Side-chain changes in a minibinder against a BlaI/MecI/CopY family regulator

The target is a BlaI/MecI/CopY family transcriptional regulator.

Target sequence: MADHRRPRRRGQGELEVQVLSALREAEGPATAGWVQERLGGDLAYTTVITILTRLLAKGVVTRERAGRSFAWTPVSDQAGLAAHKMRRLLDGESDREAVLASFVTSLAPDDERLLRELLEQAKDEGDD

Starting binder sequence: NKLEKALDKALEDQYNYIKKLAAKPGTKGKDVKKEFDKMFDFAKANDKKNPDLLYKAEMYLMEMLKDPAFKEKFKNEPEFSPYYDN

The predicted pose of the binder on its target:
Amino acid sequence: MADHRRPRRRGQGELEVQVLSALREAEGPATAGWVQERLGGDLAYTTVITILTRLLAKGVVTRERAGRSFAWTPVSDQAGLAAHKMRRLLDGESDREAVLASFVTSLAPDDERLLRELLEQAKDEGDD
Amino acid sequence: NKLEKALDKALEDQYNYIKKLAAKPGTKGKDVKKEFDKMFDFAKANDKKNPDLLYKAEMYLMEMLKDPAFKEKFKNEPEFSPYYDN
């Protein structure tokens, strides 16, 4: 006879991680109902929407209307999350050139080489 | 059609009730959450008759979470603090 109720000693960040992990397991945009069922159905729909809305405000998910409800998509993996945070930092700075210059100057040689290669690839793709 | 419009109205009336409930002194986060749970249950039960209900119910919750008066009153209630933390 197992206690079917989950331990609740974990904080709100744990629920955010669980919801985000469920979205990453989906093969495309997922509804709040899908997330609720994936997490075992113990969370109320209101709670799932509240958490998804928090994740949206943090910029770690996006949403679009998909017919009868919103469909939710995680902003890519950890690299994509970091890239979004970097863009927000730049967007908040009036002197973004200075920030970028400092970042580039601090790069390790291997990272500098990789960045150059990536920029060359983007230039060749947009070759006009 | 008339049925779809009646269901829209019923959903809106329920949200208006939730707003009044949330404004009343002494209302707890669990009371408000219970009413939103009922609103979502209503929307799901009538989805075939009006496929916009669930979308609208989700929008109503998002609207309430962004309301400054609601934040001030419920930001420390466990049902809503996950939205407002830090």

All structures and effects on binding described here are computed predictions, not measurements.

The first step changes the binder's asparagine 1 to aspartate, and computed binding stays about the same. Neither residue makes a lasting contact with the target from this terminal loop, so the added charge has no evident partner. The starting design remains the parent sequence, on which the next change is made.

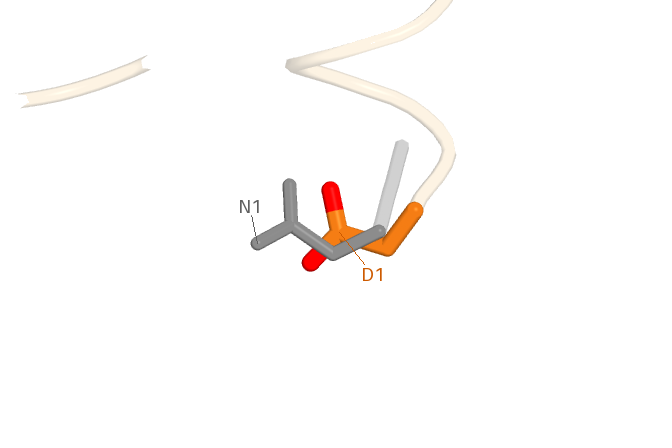
Asparagine 1 to aspartate, with the old side chain gray and the new one orange; target residues, blue in other close-ups, are too distant to be drawn. Throughout, dashed lines are the polar contacts of just the one model drawn; a bond that most other predictions lack is treated as absent in the text.

Changing glutamate 58 to valine, in the binder's third helix, makes predicted affinity fall sharply. Glu58 hydrogen-bonds to the target's Tyr45 and the backbone of its Phe70, and lies against both, as well as Ile49 and Ser69. Valine is shorter and its side chain cannot form hydrogen bonds, which may be why the variant has no reliable placement on the target. Glu58 stays.

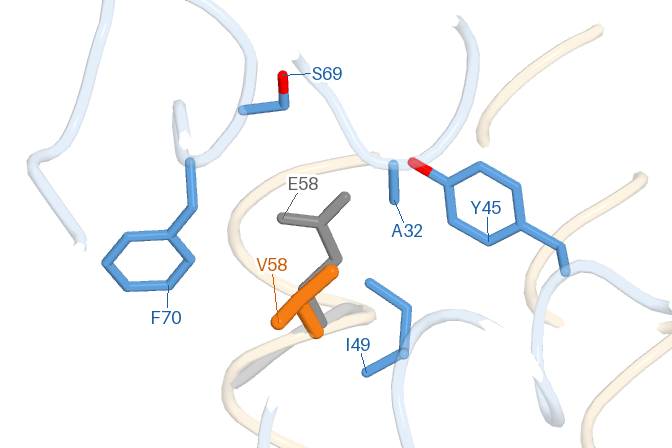
Glutamate 58 to valine, overlaid on the parent's pose, with target Ala32, Tyr45, Ile49, Ser69 and Phe70.

With lysine 33 to serine, in the binder's second helix, computed binding goes down. Lys33 rests against the target's Thr46, whereas serine only grazes it. The short side chain probably leaves the threonine less well covered, and the change is dropped.

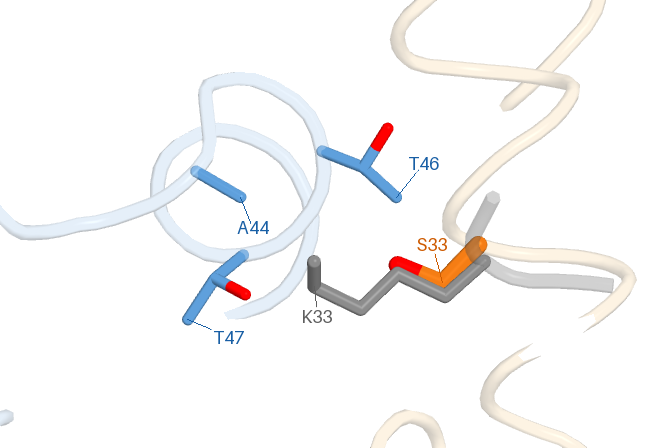
Lysine 33 to serine, with target Ala44, Thr46 and Thr47.

The next step, phenylalanine 40 to tyrosine in the same helix, brings a large fall in predicted affinity. Phe40 lies against the target's Tyr45 and Thr46, but with tyrosine the arrangement of the complex becomes uncertain. The only addition is a hydroxyl group, which suggests that the site lacks either room or a partner for it. The parent sequence is unchanged.

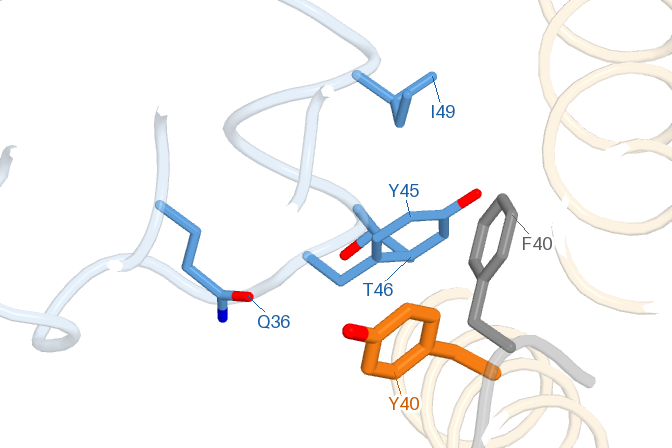
Phenylalanine 40 to tyrosine, with target Gln36, Tyr45, Thr46 and Ile49.

Aspartate 47 to glycine and methionine 62 to isoleucine come together, and predicted affinity rises. In the second helix, Gly47 gives up a salt bridge to the target's Arg68 and hardly reaches that residue. In the third, Ile62 meets the target's Thr53, where methionine also meets Phe70 and Trp72. Elsewhere, the binder's Asp37 gains a hydrogen bond to the backbone of target Thr46. Both changed positions lose contacts, so they do not readily explain the gain, and neither can be credited alone. Both changes enter the parent sequence.

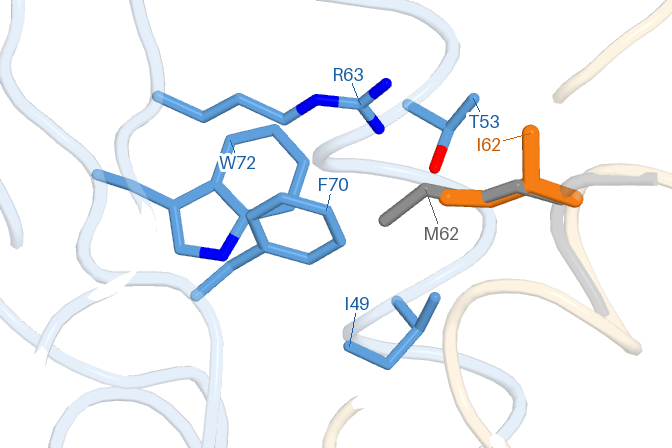
Methionine 62 to isoleucine, with target Ile49, Thr53, Arg63, Phe70 and Trp72.

When phenylalanine 40 to valine is paired with proline 82 to tryptophan, computed binding goes down steeply. Val40 still touches the target's Tyr45 and Thr46, and Trp82, in a loop, extends the proline's contact with target Gln12 to Thr50 and Ile51. Around target Thr46, however, the binder's Phe36 loses its packing and Asp37 its backbone hydrogen bond, while Lys33 trades packing for hydrogen bonds to target Thr46 and Thr47. This disturbance may outweigh the new contacts, though either change could cause it. Neither is kept.

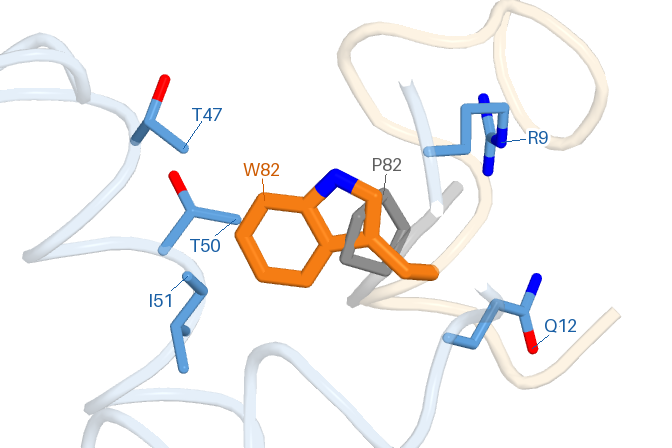
Proline 82 to tryptophan, with target Arg9, Gln12, Thr47, Thr50 and Ile51.

Changing lysine 48 to aspartate, in the second helix, sends computed binding up. Lys48 only brushes the target's Arg68, which shares its positive charge, whereas Asp48 forms a salt bridge with it. The likely benefit is that this arginine regains the acidic partner it lost at binder position 47. Asp48 joins the parent sequence.

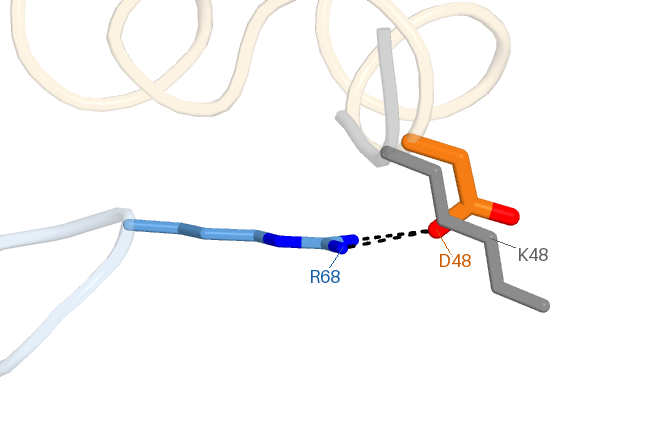
Lysine 48 to aspartate, with target Arg68.

A step combining lysine 44 to arginine with aspartate 85 to threonine makes predicted affinity fall. In the second helix, Arg44 turns glancing contacts into a hydrogen bond with target Gln36 and packing against target Tyr45. In the binder's tail, Thr85 keeps the backbone hydrogen bond to target Arg54, and both it and the backbone of Pro82 gain hydrogen bonds to target Gln12. The binder's Asp37 loses its bond to the backbone of target Thr46. With contacts mostly gained, the decline is not clearly explained. Both changes are discarded.

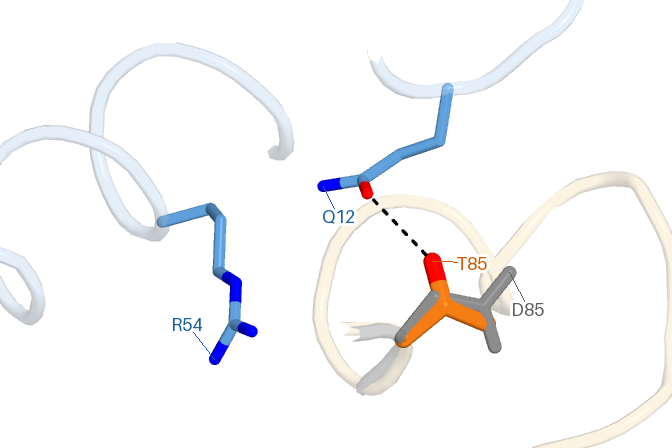
Aspartate 85 to threonine, with the parent binder overlaid on the new pose, beside target Gln12 and Arg54.

With aspartate 48 to serine and leucine 54 to glycine, predicted affinity falls a long way. Ser48 cannot keep the salt bridge to the target's Arg68. Leu54, in the third helix, sits against target Tyr45 and Ser69, while glycine leaves only a faint contact with Arg68 and may also loosen the helix. The bond from binder Asp37 to the backbone of target Thr46 disappears too. Lost charge pairing and lost packing probably both contribute, and the parent sequence stands.

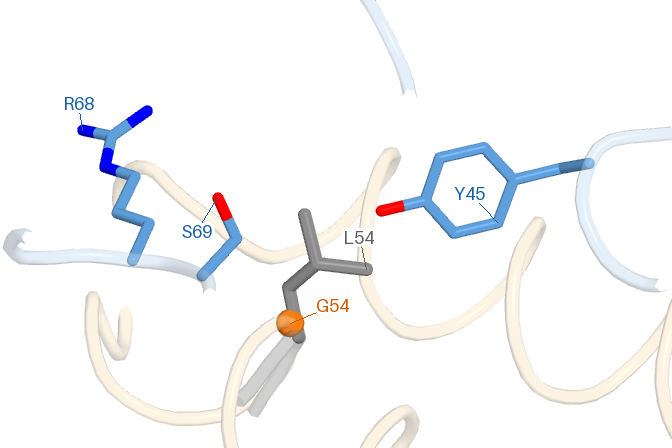
Leucine 54 to glycine, with target Tyr45, Arg68 and Ser69.

Lysine 33 to glutamine leaves computed binding essentially level. Gln33 keeps the contact with target Thr46, adds one with Ala44 and hydrogen-bonds to Thr47. The binder's Phe80 also reaches that Thr46, while the backbone of binder Asp37 loses its hydrogen bond to it. Set beside the serine result, this suggests that reach matters more than charge at position 33. The parent sequence retains lysine.

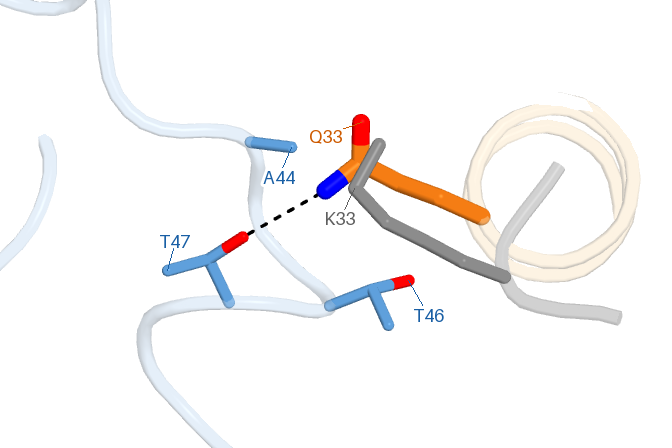
Lysine 33 to glutamine, with target Ala44, Thr46 and Thr47.

Next come proline 51 to glutamine and aspartate 52 to glutamine, where a loop enters the third helix, and computed binding goes down. Gln51 settles against the target's Arg68, which proline only skims. Gln52 replaces a salt bridge to target Arg65 with a hydrogen bond, and binder Asp37 loses its bond to the backbone of target Thr46. A neutral amide is plausibly a poorer partner for arginine, although the loss of proline's rigidity could also matter. Neither change is carried forward.

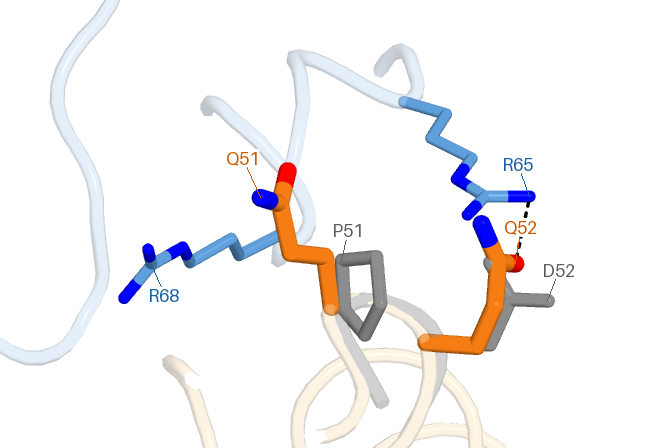
Proline 51 and aspartate 52 each changed to glutamine, with target Arg65 and Arg68.

After lysine 33 to threonine and glutamate 58 to alanine, predicted affinity falls heavily. The variant cannot be placed with confidence, so its contacts are unknown. Threonine has less reach toward target Thr46 than lysine, and alanine cannot reproduce the glutamate's hydrogen bonds to target Tyr45 and Phe70. The result resembles that of valine at position 58, though both changes may share in it. Both are set aside.

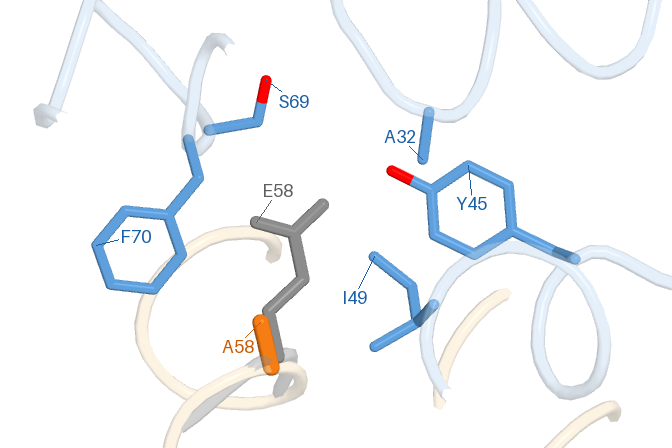
Glutamate 58 to alanine, overlaid on the parent's pose, with target Ala32, Tyr45, Ile49, Ser69 and Phe70.

In the third helix, methionine 59 to lysine is combined with isoleucine 62 to methionine, and predicted affinity rises. Lys59 lies against the target's Phe70, as its predecessor does. Ile62 touches target Thr53 and Phe70 in the current parent, and the restored Met62 reaches Trp72 as well. Its longer, flexible chain may fit these aromatic rings better, but its effect cannot be separated from the lysine's. The parent sequence takes both changes.

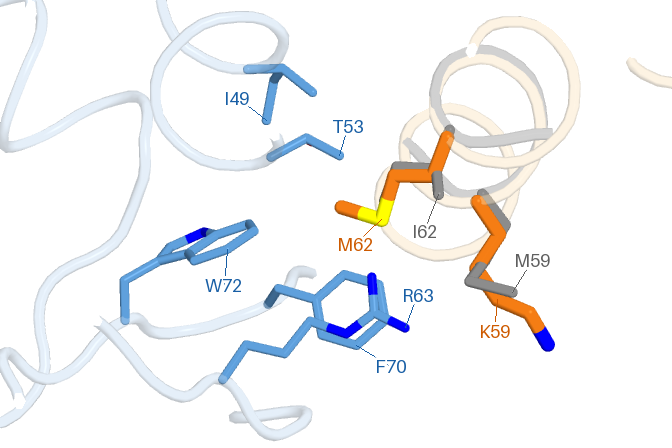
Isoleucine 62 to methionine and methionine 59 to lysine, with target Ile49, Thr53, Arg63, Phe70 and Trp72.

Phenylalanine 36 to leucine, together with aspartate 48 to lysine, drives computed binding far down. In the second helix, the smaller Leu36 scarcely reaches target Thr46, on which the phenylalanine rests, and Lys48 gives up the salt bridge to target Arg68. The binder's Asp37 loses its backbone-mediated hydrogen bonds with target Thr46, and a new contact between binder Tyr83 and target Thr50 evidently does not compensate. Lysine has already fared worse at position 48, and the leucine may add to the cost. Neither is retained.

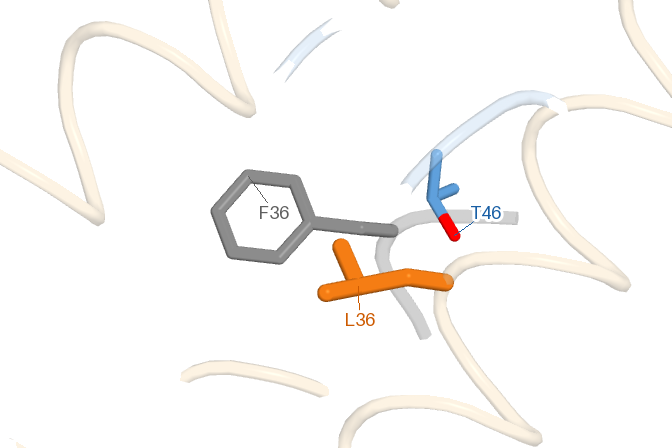
Phenylalanine 36 to leucine, with target Thr46.

On changing phenylalanine 40 to arginine and aspartate 85 to glutamine, predicted affinity falls steeply, and no dependable model of the complex emerges. In the parent, Phe40 covers target Tyr45 and Thr46, while Asp85 touches target Gln12 and bonds through its backbone to target Arg54. Glutamine could in principle keep a backbone bond, so the charge at position 40 is the likelier cause, though it is not tested alone. The parent sequence stays as it is.

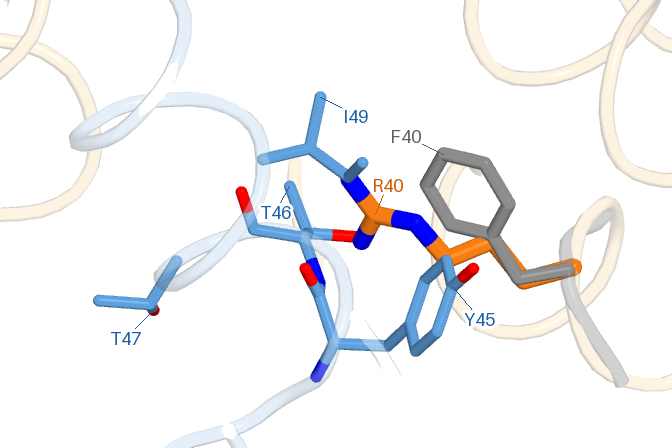
Phenylalanine 40 to arginine, overlaid on the parent's pose, with target Tyr45, Thr46, Thr47 and Ile49.

Leucine 54 to phenylalanine arrives with glutamate 58 to glycine, and computed binding goes down sharply. The binder's position on the target is left uncertain. Glycine removes the side chain that hydrogen-bonds to target Tyr45 and Phe70, and phenylalanine may crowd the space that leucine fills beside target Tyr45 and Ser69. Losing the glutamate could be enough, so little can be inferred about the larger ring. Neither change is adopted.

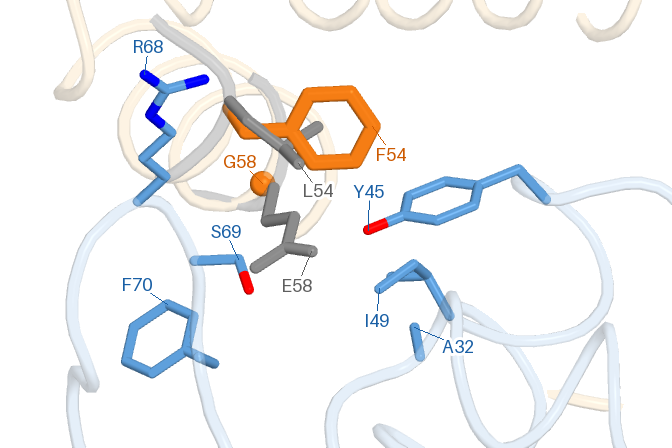
Glutamate 58 to glycine and leucine 54 to phenylalanine, overlaid on the parent's pose, with target Ala32, Tyr45, Ile49, Arg68, Ser69 and Phe70.

The best design carries aspartate 47 to glycine, lysine 48 to aspartate and methionine 59 to lysine, with the original methionine back at position 62. Its predicted affinity is far above that of the start, and its interface is modelled with confidence.

Final binder sequence: NKLEKALDKALEDQYNYIKKLAAKPGTKGKDVKKEFDKMFDFAKANGDKNPDLLYKAEKYLMEMLKDPAFKEKFKNEPEFSPYYDN

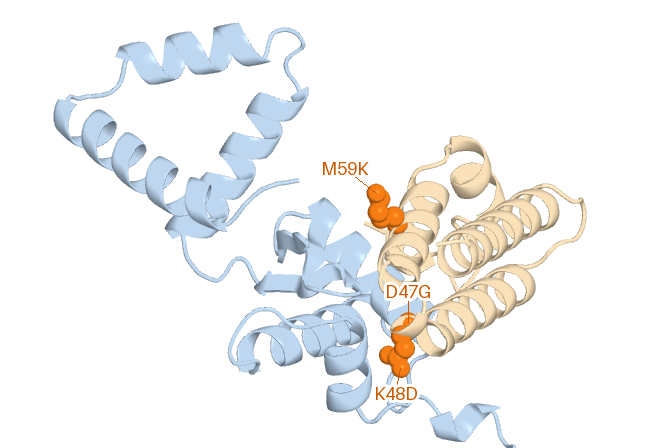
The final complex, with the target pale blue, the binder pale orange and the side chains that differ from the start as orange spheres.

The predictions favor a binder that fits closely around the target's Tyr45 and Thr46. On the binder, that means glutamate at 58 to link target Tyr45 with the backbone of target Phe70, phenylalanine at 40, and a long side chain such as lysine or glutamine at 33. The binder's nonpolar Phe36 and Leu54 also appear worth keeping, although the evidence comes from paired changes. Its Asp37 is never changed, but several poorer variants lose some of its hydrogen bonding to target Thr46.

Beyond this patch, the predictions favor acidic residues at binder positions 48 and 52, facing target Arg68 and Arg65, and the combination of Lys59 and Met62 beside target Phe70 and Trp72. The binder's Tyr55, Leu61, Leu65 and Tyr83 supply further packing, with alternatives untested. The changes to avoid are small residues in place of Glu58, a hydroxyl and probably a charge or a smaller side chain at 40, and removal of the acids facing the arginines. Added contacts alone are a poor guide, since predicted affinity can fall even as new hydrogen bonds appear.